User: The target is a transcriptional regulator from Mesorhizobium.

Target sequence: MATDIGSDVKPDKISLRPVIGLTEGLSKGDLEQITIEAIRTHRRLRDAADTRCEEWRQTLSTEALDTVGPARIAYVVAMIEMHAQQAALSTLLDLLGHVPSVPAD

Starting minibinder sequence: SNLAKINPKKAIKVVKKFLKIVDQSGSLNEMFFLLGWQAMKSQETYVANYVMRKVAKAGDLESAKEILEEILKELKEKQ

The predicted pose of the binder on its target:
Amino acid sequence: MATDIGSDVKPDKISLRPVIGLTEGLSKGDLEQITIEAIRTHRRLRDAADTRCEEWRQTLSTEALDTVGPARIAYVVAMIEMHAQQAALSTLLDLLGHVPSVPAD
Amino acid sequence: SNLAKINPKKAIKVVKKFLKIVDQSGSLNEMFFLLGWQAMKSQETYVANYVMRKVAKAGDLESAKEILEEILKELKEKQ
């Protein structure tokens, strides 16, 4: 897993103008519900990335080569999706102003 | 470190917010993301950074909770 959030590439606090515009005028409660759903989405995307990582790890033990195959590409795509959604979640947290309580399933 | 130079009441508030996040986090990764966000928002920058450095060593959610509870205990003893 990449742990280089603090490396030479700063996390891009993307100006999500469309997200800000879309959420303008929503009640605090509606914004909170949207943010709770974003936390749940993040959990699903993390789980998917973990699954792709395990699948990729299994190919490494059988290939013993340094080639990039479809399992690694699938893992990279899942990680990109998770990190992109995390940026939107960060924007929602900024708009909401606190971390909401997420009901247990 | 220099926690003795910090207002204990303000530091306790920061640590309690961090504990709430850990208690509701679904994974270690979720915890680190949410704590990172909370630390960035904290007006008590030194306390938040100190606590984040300590929690960064945690290998699971229970360990993170234990670290925060120990820090909280130490802060309450200085109050």
């Amino acid at each position: 897993m990449a742990t280089d959030i603090g490396s030479d590439v700063k996390p891009d606090k993307i100006s999500l103008r469309p997200v800000i515009g879309l959420t303008e005028g929503l009640s605090k409660g509606d914004l909170e519900q949207i943010t709770i759903e974003a936390i749940r989405t993040h959990r699903r995307l993390r789980d998917a990335a973990d699954t792709r990582c395990e699948e990729w790890r299994q190919t490494l033990s059988t290939e013993a080569l340094d080639t990039v195959g479809p399992a690694r590409i699938a893992y990279v795509v899942a990680m990109i999706e998770m990190h992109a959604q995390q940026a939107a979640l960060s924007t929602l947290l900024d708009l909401l102003g606190h971390v909401p309580s997420v009901p247990a399933d | 470190s220099n926690l003795a130079k910090i207002n204990p009441k303000k530091a306790i508030k920061v640590v309690k917010k961090f504990l709430k996040i850990v208690d509701q986090s679904g994974s270690l990764n979720e915890m680190f993301f949410l704590l990172g966000w909370q630390a960035m928002k904290s007006q008590e920058t030194y306390v938040a950074n100190y606590v984040m450095r300590k929690v960064a060593k945690a290998g699971d959610l229970e360990s993170a909770k234990e670290i925060l509870e120990e820090i909280l205990k130490e802060l309450k003893e200085k109050q």

Expert: Every structure and binding outcome here comes from computation, with no experimental measurement behind it.

User: What happens if binder Ile6 goes to Val and Ser25 to Gly?

Expert: The predicted effect is negative. Neither loop residue has a steady contact with the target, yet the mutant cannot be placed on it reliably. The contacts do not explain the loss, and the starting design remains the parent sequence.

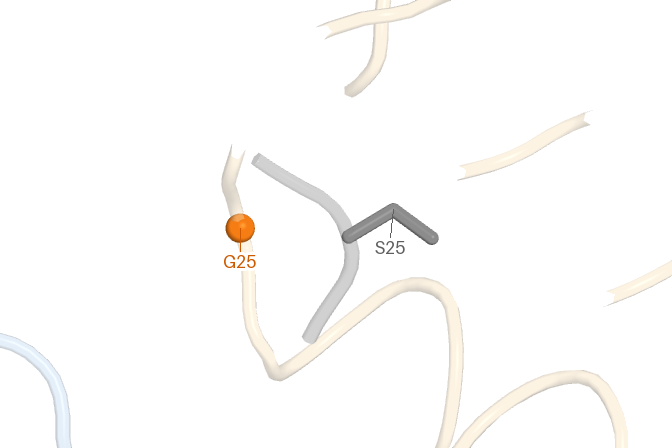
Ser25 to Gly, with no target residue near enough to draw; close-ups show old side chains in gray, new ones in orange and target residues in blue. Only one of the repeated predictions is pictured each time, with dashes for its possible hydrogen bonds; the text follows the consensus of the predictions, so the two can differ.

User: What about Glu30 to Lys?

Expert: Computed binding goes down, so Glu30 stays. From the binder's second helix, it rests against target Arg43 and forms a salt bridge with it. Lysine would put a positive charge beside that arginine, which may be why the mutant has no dependable binding mode.

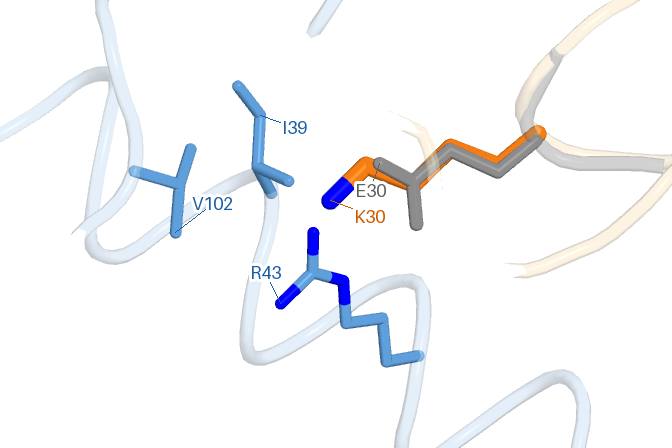
Glu30 to Lys, overlaid on the parent pose, with target Ile39, Arg43 and Val102.

User: And Gln38 to Met?

Expert: This mutant ranks lower and is dropped. Gln38, also in the second helix, only grazes target Val99, but with methionine the binder's placement becomes uncertain. So faint a contact offers little explanation.

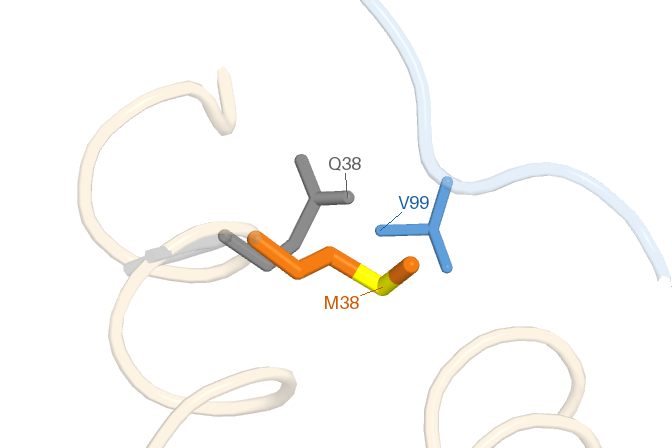
Gln38 to Met, with target Val99.

User: How does Met40 to Lys fare?

Expert: It comes out ahead in the prediction and becomes the parent sequence. Neither side chain at this second-helix position touches the target steadily. Lysine might suit the binder's surface or overall charge better, but no contact accounts for the gain.

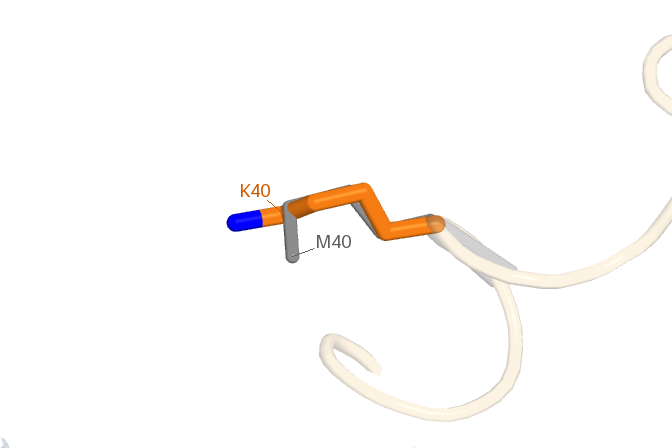
Met40 to Lys, with no target residue close enough to show.

User: Suppose Ile21 to Lys, Gln24 to Lys, Glu30 to Arg and Phe33 to Tyr come together.

Expert: Computed binding goes down sharply, and none is kept. In the parent's first helix, Ile21 lies against target Val99, and Gln24 hydrogen-bonds to the backbone of target Pro100 and Val102. In the second, Glu30 pairs with target Arg43, while Phe33 nestles among target Gln86, Leu89, Ser90 and Leu93. The mutant has no reliable placement. Three new positive side chains and a hydroxyl near the leucines could all interfere, so no single replacement takes the blame.

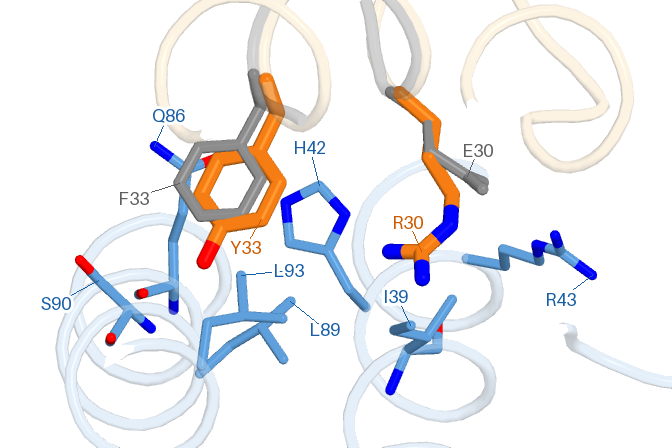
Phe33 to Tyr and Glu30 to Arg, overlaid on the parent pose, with target residues including Arg43, Leu89 and Leu93.

User: What do Gln24 to Phe and Trp37 to Asp do?

Expert: The pair ranks far lower and is discarded. Trp37, in the binder's second helix, covers target Leu93, Gly97, His98 and Val99 and hydrogen-bonds to target Asp94. Aspartate removes that broad ring and would bring like charges together, while phenylalanine cannot make the side-chain hydrogen bonds of binder Gln24. Either could explain why no convincing complex emerges.

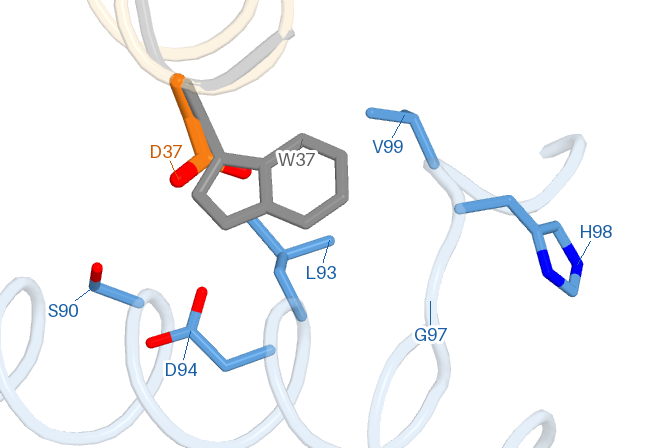
Trp37 to Asp, overlaid on the parent pose, with target residues including Leu93, Asp94 and Val99.

User: How about Glu30 to Asp, Phe33 to Thr, Gln38 to Tyr and Lys41 to Ala?

Expert: The predicted effect is strongly negative, so the parent sequence stands. Its Glu30 and Lys41 form salt bridges with target Arg43 and Asp94, respectively. These second-helix replacements shorten the acid, remove the base, strip the ring from target Leu89 and Leu93, and add bulk near target Val99. The mutant's position is unresolved, and their effects cannot be separated.

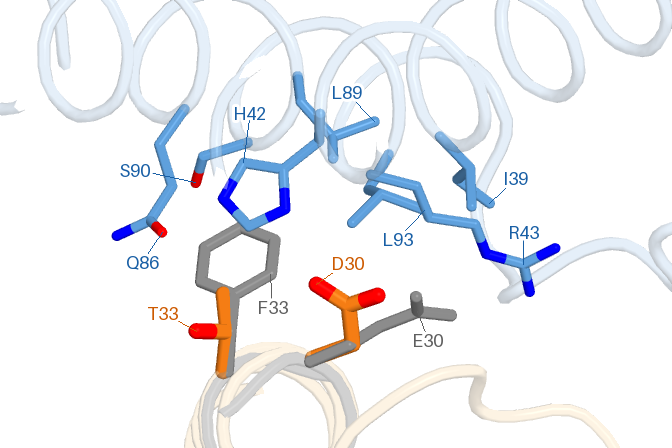
Phe33 to Thr and Glu30 to Asp, overlaid on the parent pose, with target residues including Arg43, Leu89 and Leu93.

User: What does Ser27 to Pro do?

Expert: It comes out behind in the prediction and is set aside. This binder loop serine has no steady target contact, and proline merely brushes target Arg43. Meanwhile, binder Gln24 trades its hydrogen bond to the backbone of target Pro100 for one to target Ser101. In this sequence, a stiffer loop may shift the glutamine unfavorably.

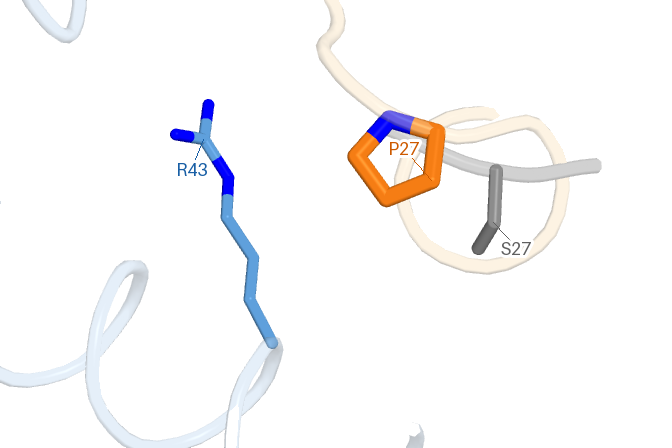
Ser27 to Pro, with target Arg43.

User: And Asn29 to Ala with Lys41 to Tyr?

Expert: Computed binding goes down steeply, and neither is retained. Binder Asn29, early in the second helix, leans on target Arg46, and binder Lys41 pairs with target Asp94. Alanine offers less surface and tyrosine has no positive charge, so either loss may contribute to the mutant's uncertain placement.

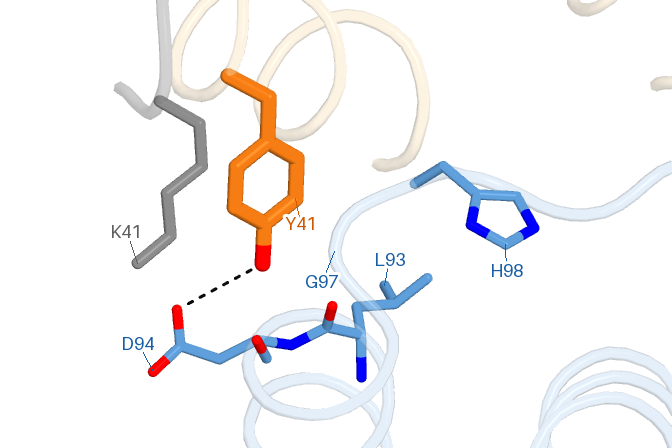
Lys41 to Tyr, with target Leu93, Asp94, Gly97 and His98.

User: What is the result of Glu30 to Gln?

Expert: The mutant ranks higher, and Gln30 joins the parent sequence. It gives up the salt bridge but still lies against target Arg43, and now hydrogen-bonds to target His42 and the backbone of target Ile39. Binder Gln30 and Phe33 both gain packing against that histidine, although binder Leu34 loses touch with target Val99. A neutral amide can both donate and accept hydrogen bonds, which seems to suit this site better than either charge.

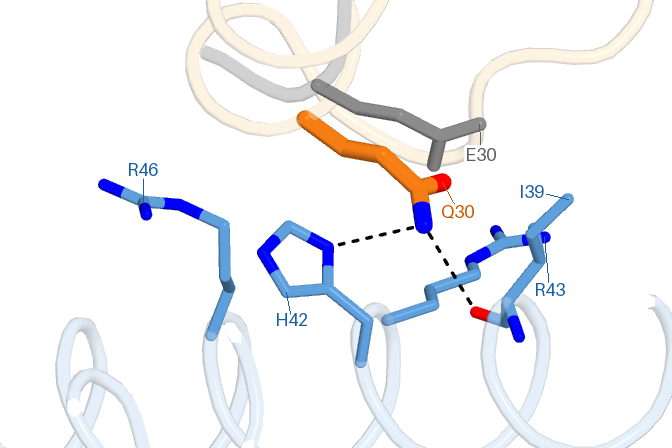
Glu30 to Gln, with target Ile39, His42, Arg43 and Arg46.

User: What if Lys9 goes to Glu and Gln30 to Asp?

Expert: That comes out far behind in the prediction, leaving the parent sequence unchanged. Binder Lys9, in the first helix, has no steady target contact. Aspartate is shorter than glutamine and cannot donate a hydrogen bond to the backbone of target Ile39. That makes it the likelier reason no trustworthy complex appears, though the pair does not isolate it.

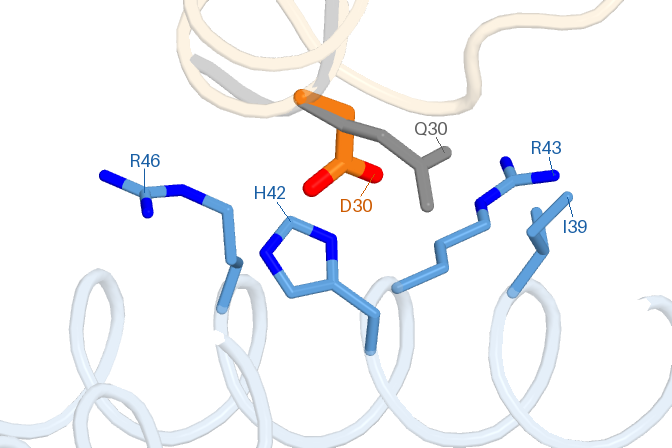
Gln30 to Asp, overlaid on the parent pose, with target Ile39, His42, Arg43 and Arg46.

User: How do Gly26 to Phe, Ser27 to Pro, Leu28 to Phe and Asn29 to Trp fare together?

Expert: The predicted effect is positive, and all four carry forward. In the binder's loop, Gly26 and Ser27 only skim the target, whereas Phe26 reaches target Val102 and Pro27 rests on target Arg43. Binder Trp29 spans target His42, Arg43 and Arg46, where asparagine meets only Arg46. Position 28 has no steady contact either way. Elsewhere, binder Leu34 regains target Val99 and binder Phe33 loses target Ser90, among other shifts.

Aromatic rings often lie well against arginine and histidine, so broader packing plausibly helps, but the credit belongs to the group. Proline alone is unfavorable in an earlier parent, so it may depend on its neighbors or simply be outweighed by them.

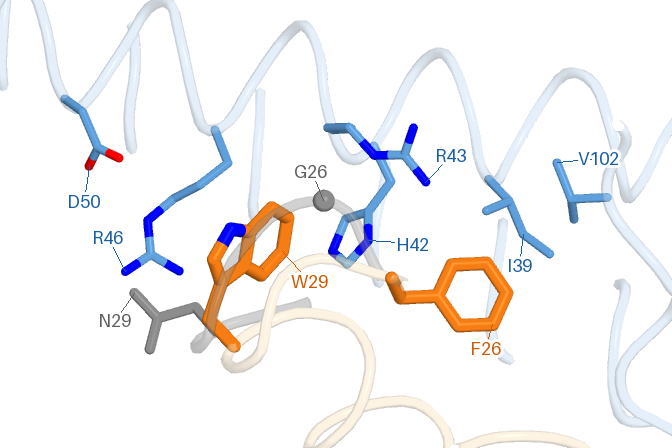
Asn29 to Trp and Gly26 to Phe, with target residues including His42, Arg43, Arg46 and Val102.

User: What about Lys17 to Glu with Val22 to Ala?

Expert: Computed binding is about level, and the parent sequence stays. Neither first-helix position holds a target contact before or after, consistent with the lack of effect.

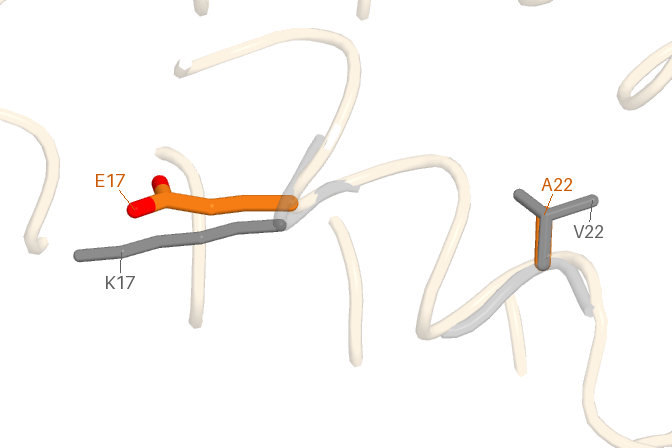
Lys17 to Glu and Val22 to Ala, with no target residue within drawing range.

User: And Phe26 to Leu?

Expert: It ranks about the same, so Phe26 remains. The binder's ring lies against target Val102, while leucine only grazes target Arg43. Losing that packing at little predicted cost suggests that an aromatic side chain is optional here.

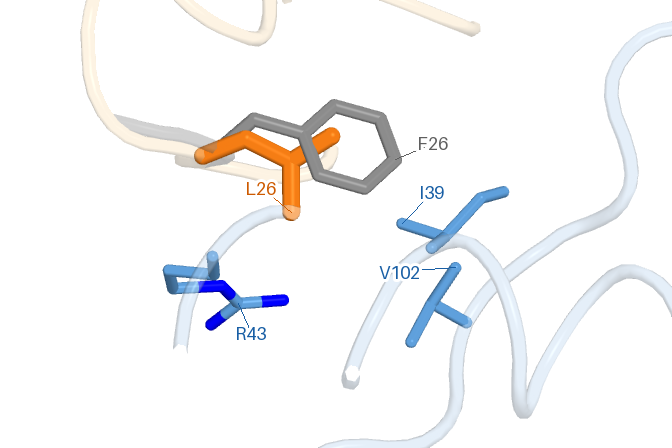
Phe26 to Leu, with target Ile39, Arg43 and Val102.

User: What follows from Ser25 to Asn and Lys78 to Leu?

Expert: Computed binding goes up, and both enter the parent sequence. Binder position 25 is in a loop and position 78 in the fourth helix, and neither engages the target steadily in either version. The contacts leave this gain unexplained.

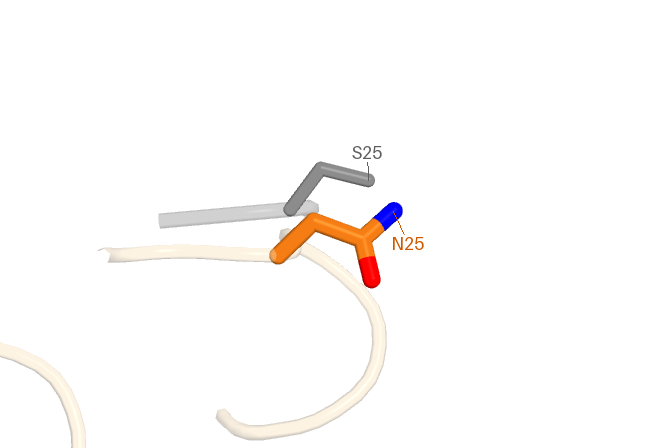
Ser25 to Asn, with no target residue near enough to appear.

User: How does Lys41 to Arg compare?

Expert: The predicted effect is roughly neutral, and Lys41 stays. In this parent, the lysine no longer holds a steady salt bridge with target Asp94. Arginine reaches target Gly97, and binder Phe26 picks up target Ile39, so added contacts need not raise computed binding.

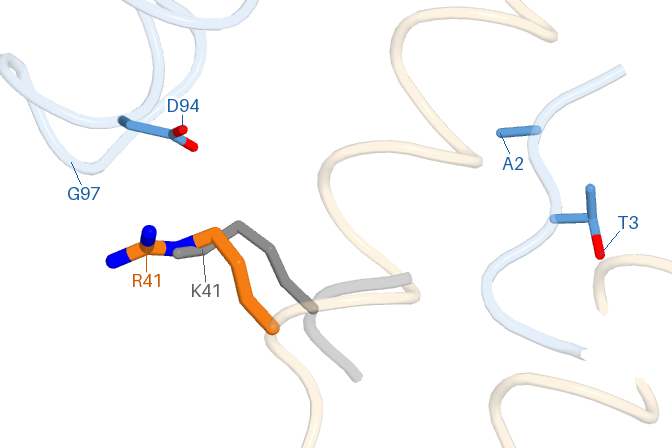
Lys41 to Arg, with target Ala2, Thr3, Asp94 and Gly97.

User: What about Glu62 to Lys and Ala64 to Val?

Expert: This mutant ranks lower and is dropped. Both positions lie in the binder's fourth helix, without steady target contacts before or after. The charge reversal or valine's weaker preference for helices could matter, but the interface gives no explanation.

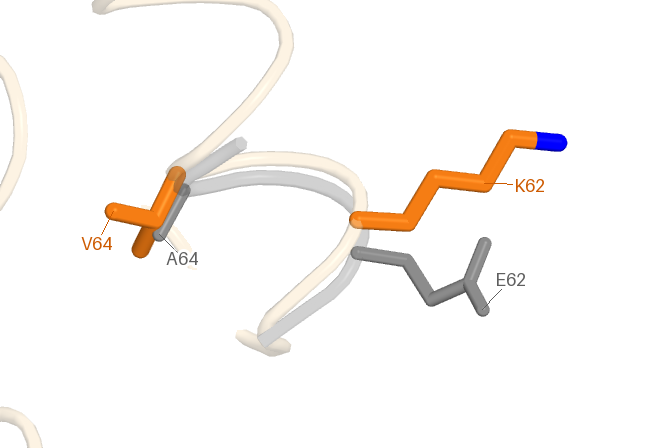
Glu62 to Lys and Ala64 to Val, with no target residue close enough to draw.

User: What does Leu34 to Ile do?

Expert: It comes out behind in the prediction, so Leu34 is kept. Both side chains meet target Val99, and binder Phe26 gains contacts with target Ile39 and Val99. However, binder Gln24 loses its hydrogen bonds to the backbone of target Pro100 and Val102, along with its contact with target Ser101. Isoleucine branches closer to the helix backbone and may nudge the interface out of alignment.

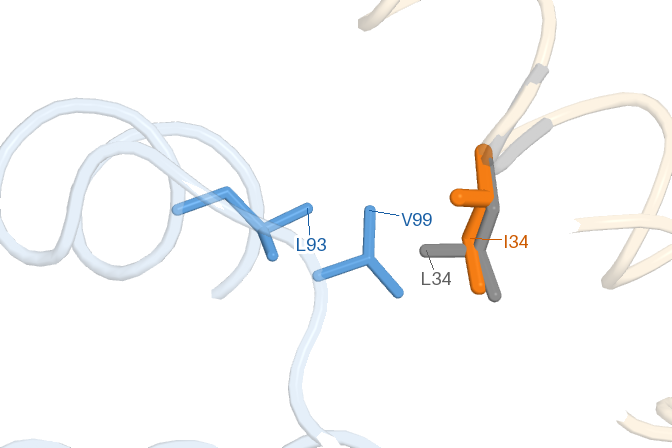
Leu34 to Ile, with target Leu93 and Val99.

User: And Ile21 to Thr, Gln24 to Glu, Trp29 to Asp and Gln30 to Arg?

Expert: The mutant ranks far lower and is rejected. It has no credible placement, so the parent's contacts are the only guide. Threonine offers target Val99 less hydrophobic surface, glutamate cannot donate hydrogen bonds to the target backbone, aspartate removes the ring spanning target His42, Arg43 and Arg46, and arginine would face the like charge of target Arg43. Any of these may contribute.

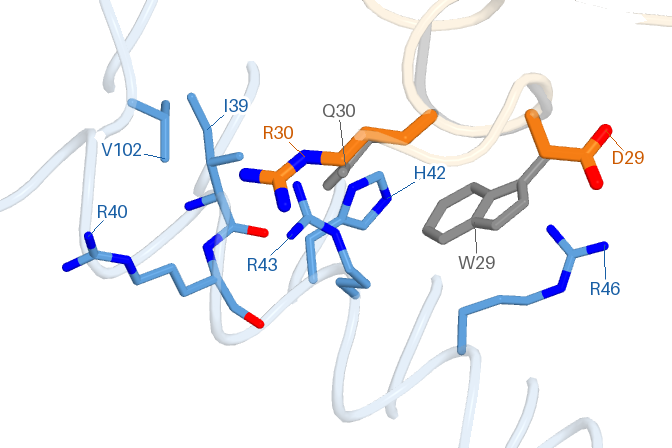
Gln30 to Arg and Trp29 to Asp, overlaid on the parent pose, with target residues including His42, Arg43 and Arg46.

User: Which design is best overall?

Expert: The current parent sequence, which comes out far ahead of the start in the prediction and has a confidently modelled interface. It carries Ser25 to Asn, Gly26 to Phe, Ser27 to Pro, Leu28 to Phe, Asn29 to Trp, Glu30 to Gln, Met40 to Lys and Lys78 to Leu.

Final sequence: SNLAKINPKKAIKVVKKFLKIVDQNFPFWQMFFLLGWQAKKSQETYVANYVMRKVAKAGDLESAKEILEEILKELKELQ

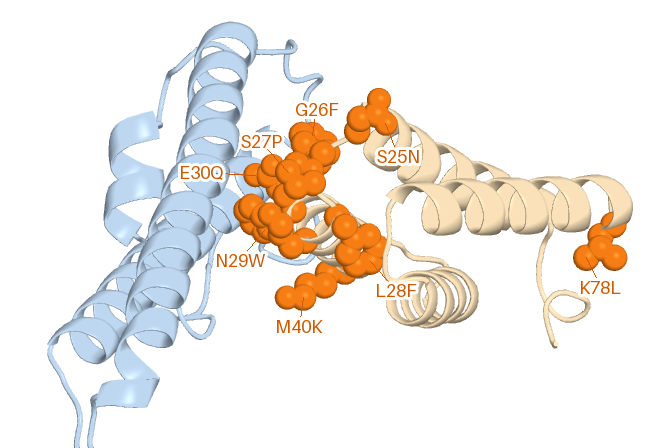
The whole final complex, with the target pale blue, the binder pale orange and side chains that differ from the start as orange spheres.

User: What does this target want from a binder?

Expert: The predictions favor broad packing from the binder's second helix, combined with well-placed neutral amides. The clearest case is glutamine at position 30, hydrogen-bonding to target His42, Arg43 and the Ile39 backbone. Binder Gln24 bonds to the backbone of target Pro100 and Val102, and both single replacements seen to disturb that bonding rank lower.

The favored design also has large rings: Trp29 against target His42, Arg43 and Arg46, Phe33 against target His42, Gln86 and Leu89, and Trp37 across target Leu93 and the Gly97 to Val99 loop, with a hydrogen bond to target Asp94. These positions change only in groups, so their individual importance is inferred. Binder Ile21 and Leu34 supply hydrophobic contact with target Val99, with leucine preferred over isoleucine at 34. In the binder's loop, Pro27 meets target Arg43, and position 26 accepts phenylalanine or leucine.

The predictions argue against charge at binder position 30 and, with less certainty, against charge at 24, polar side chains at 21, and small polar residues in place of the rings at 29, 33 and 37. Positions without target contacts move computed binding in both directions, so they cannot be assumed free to change.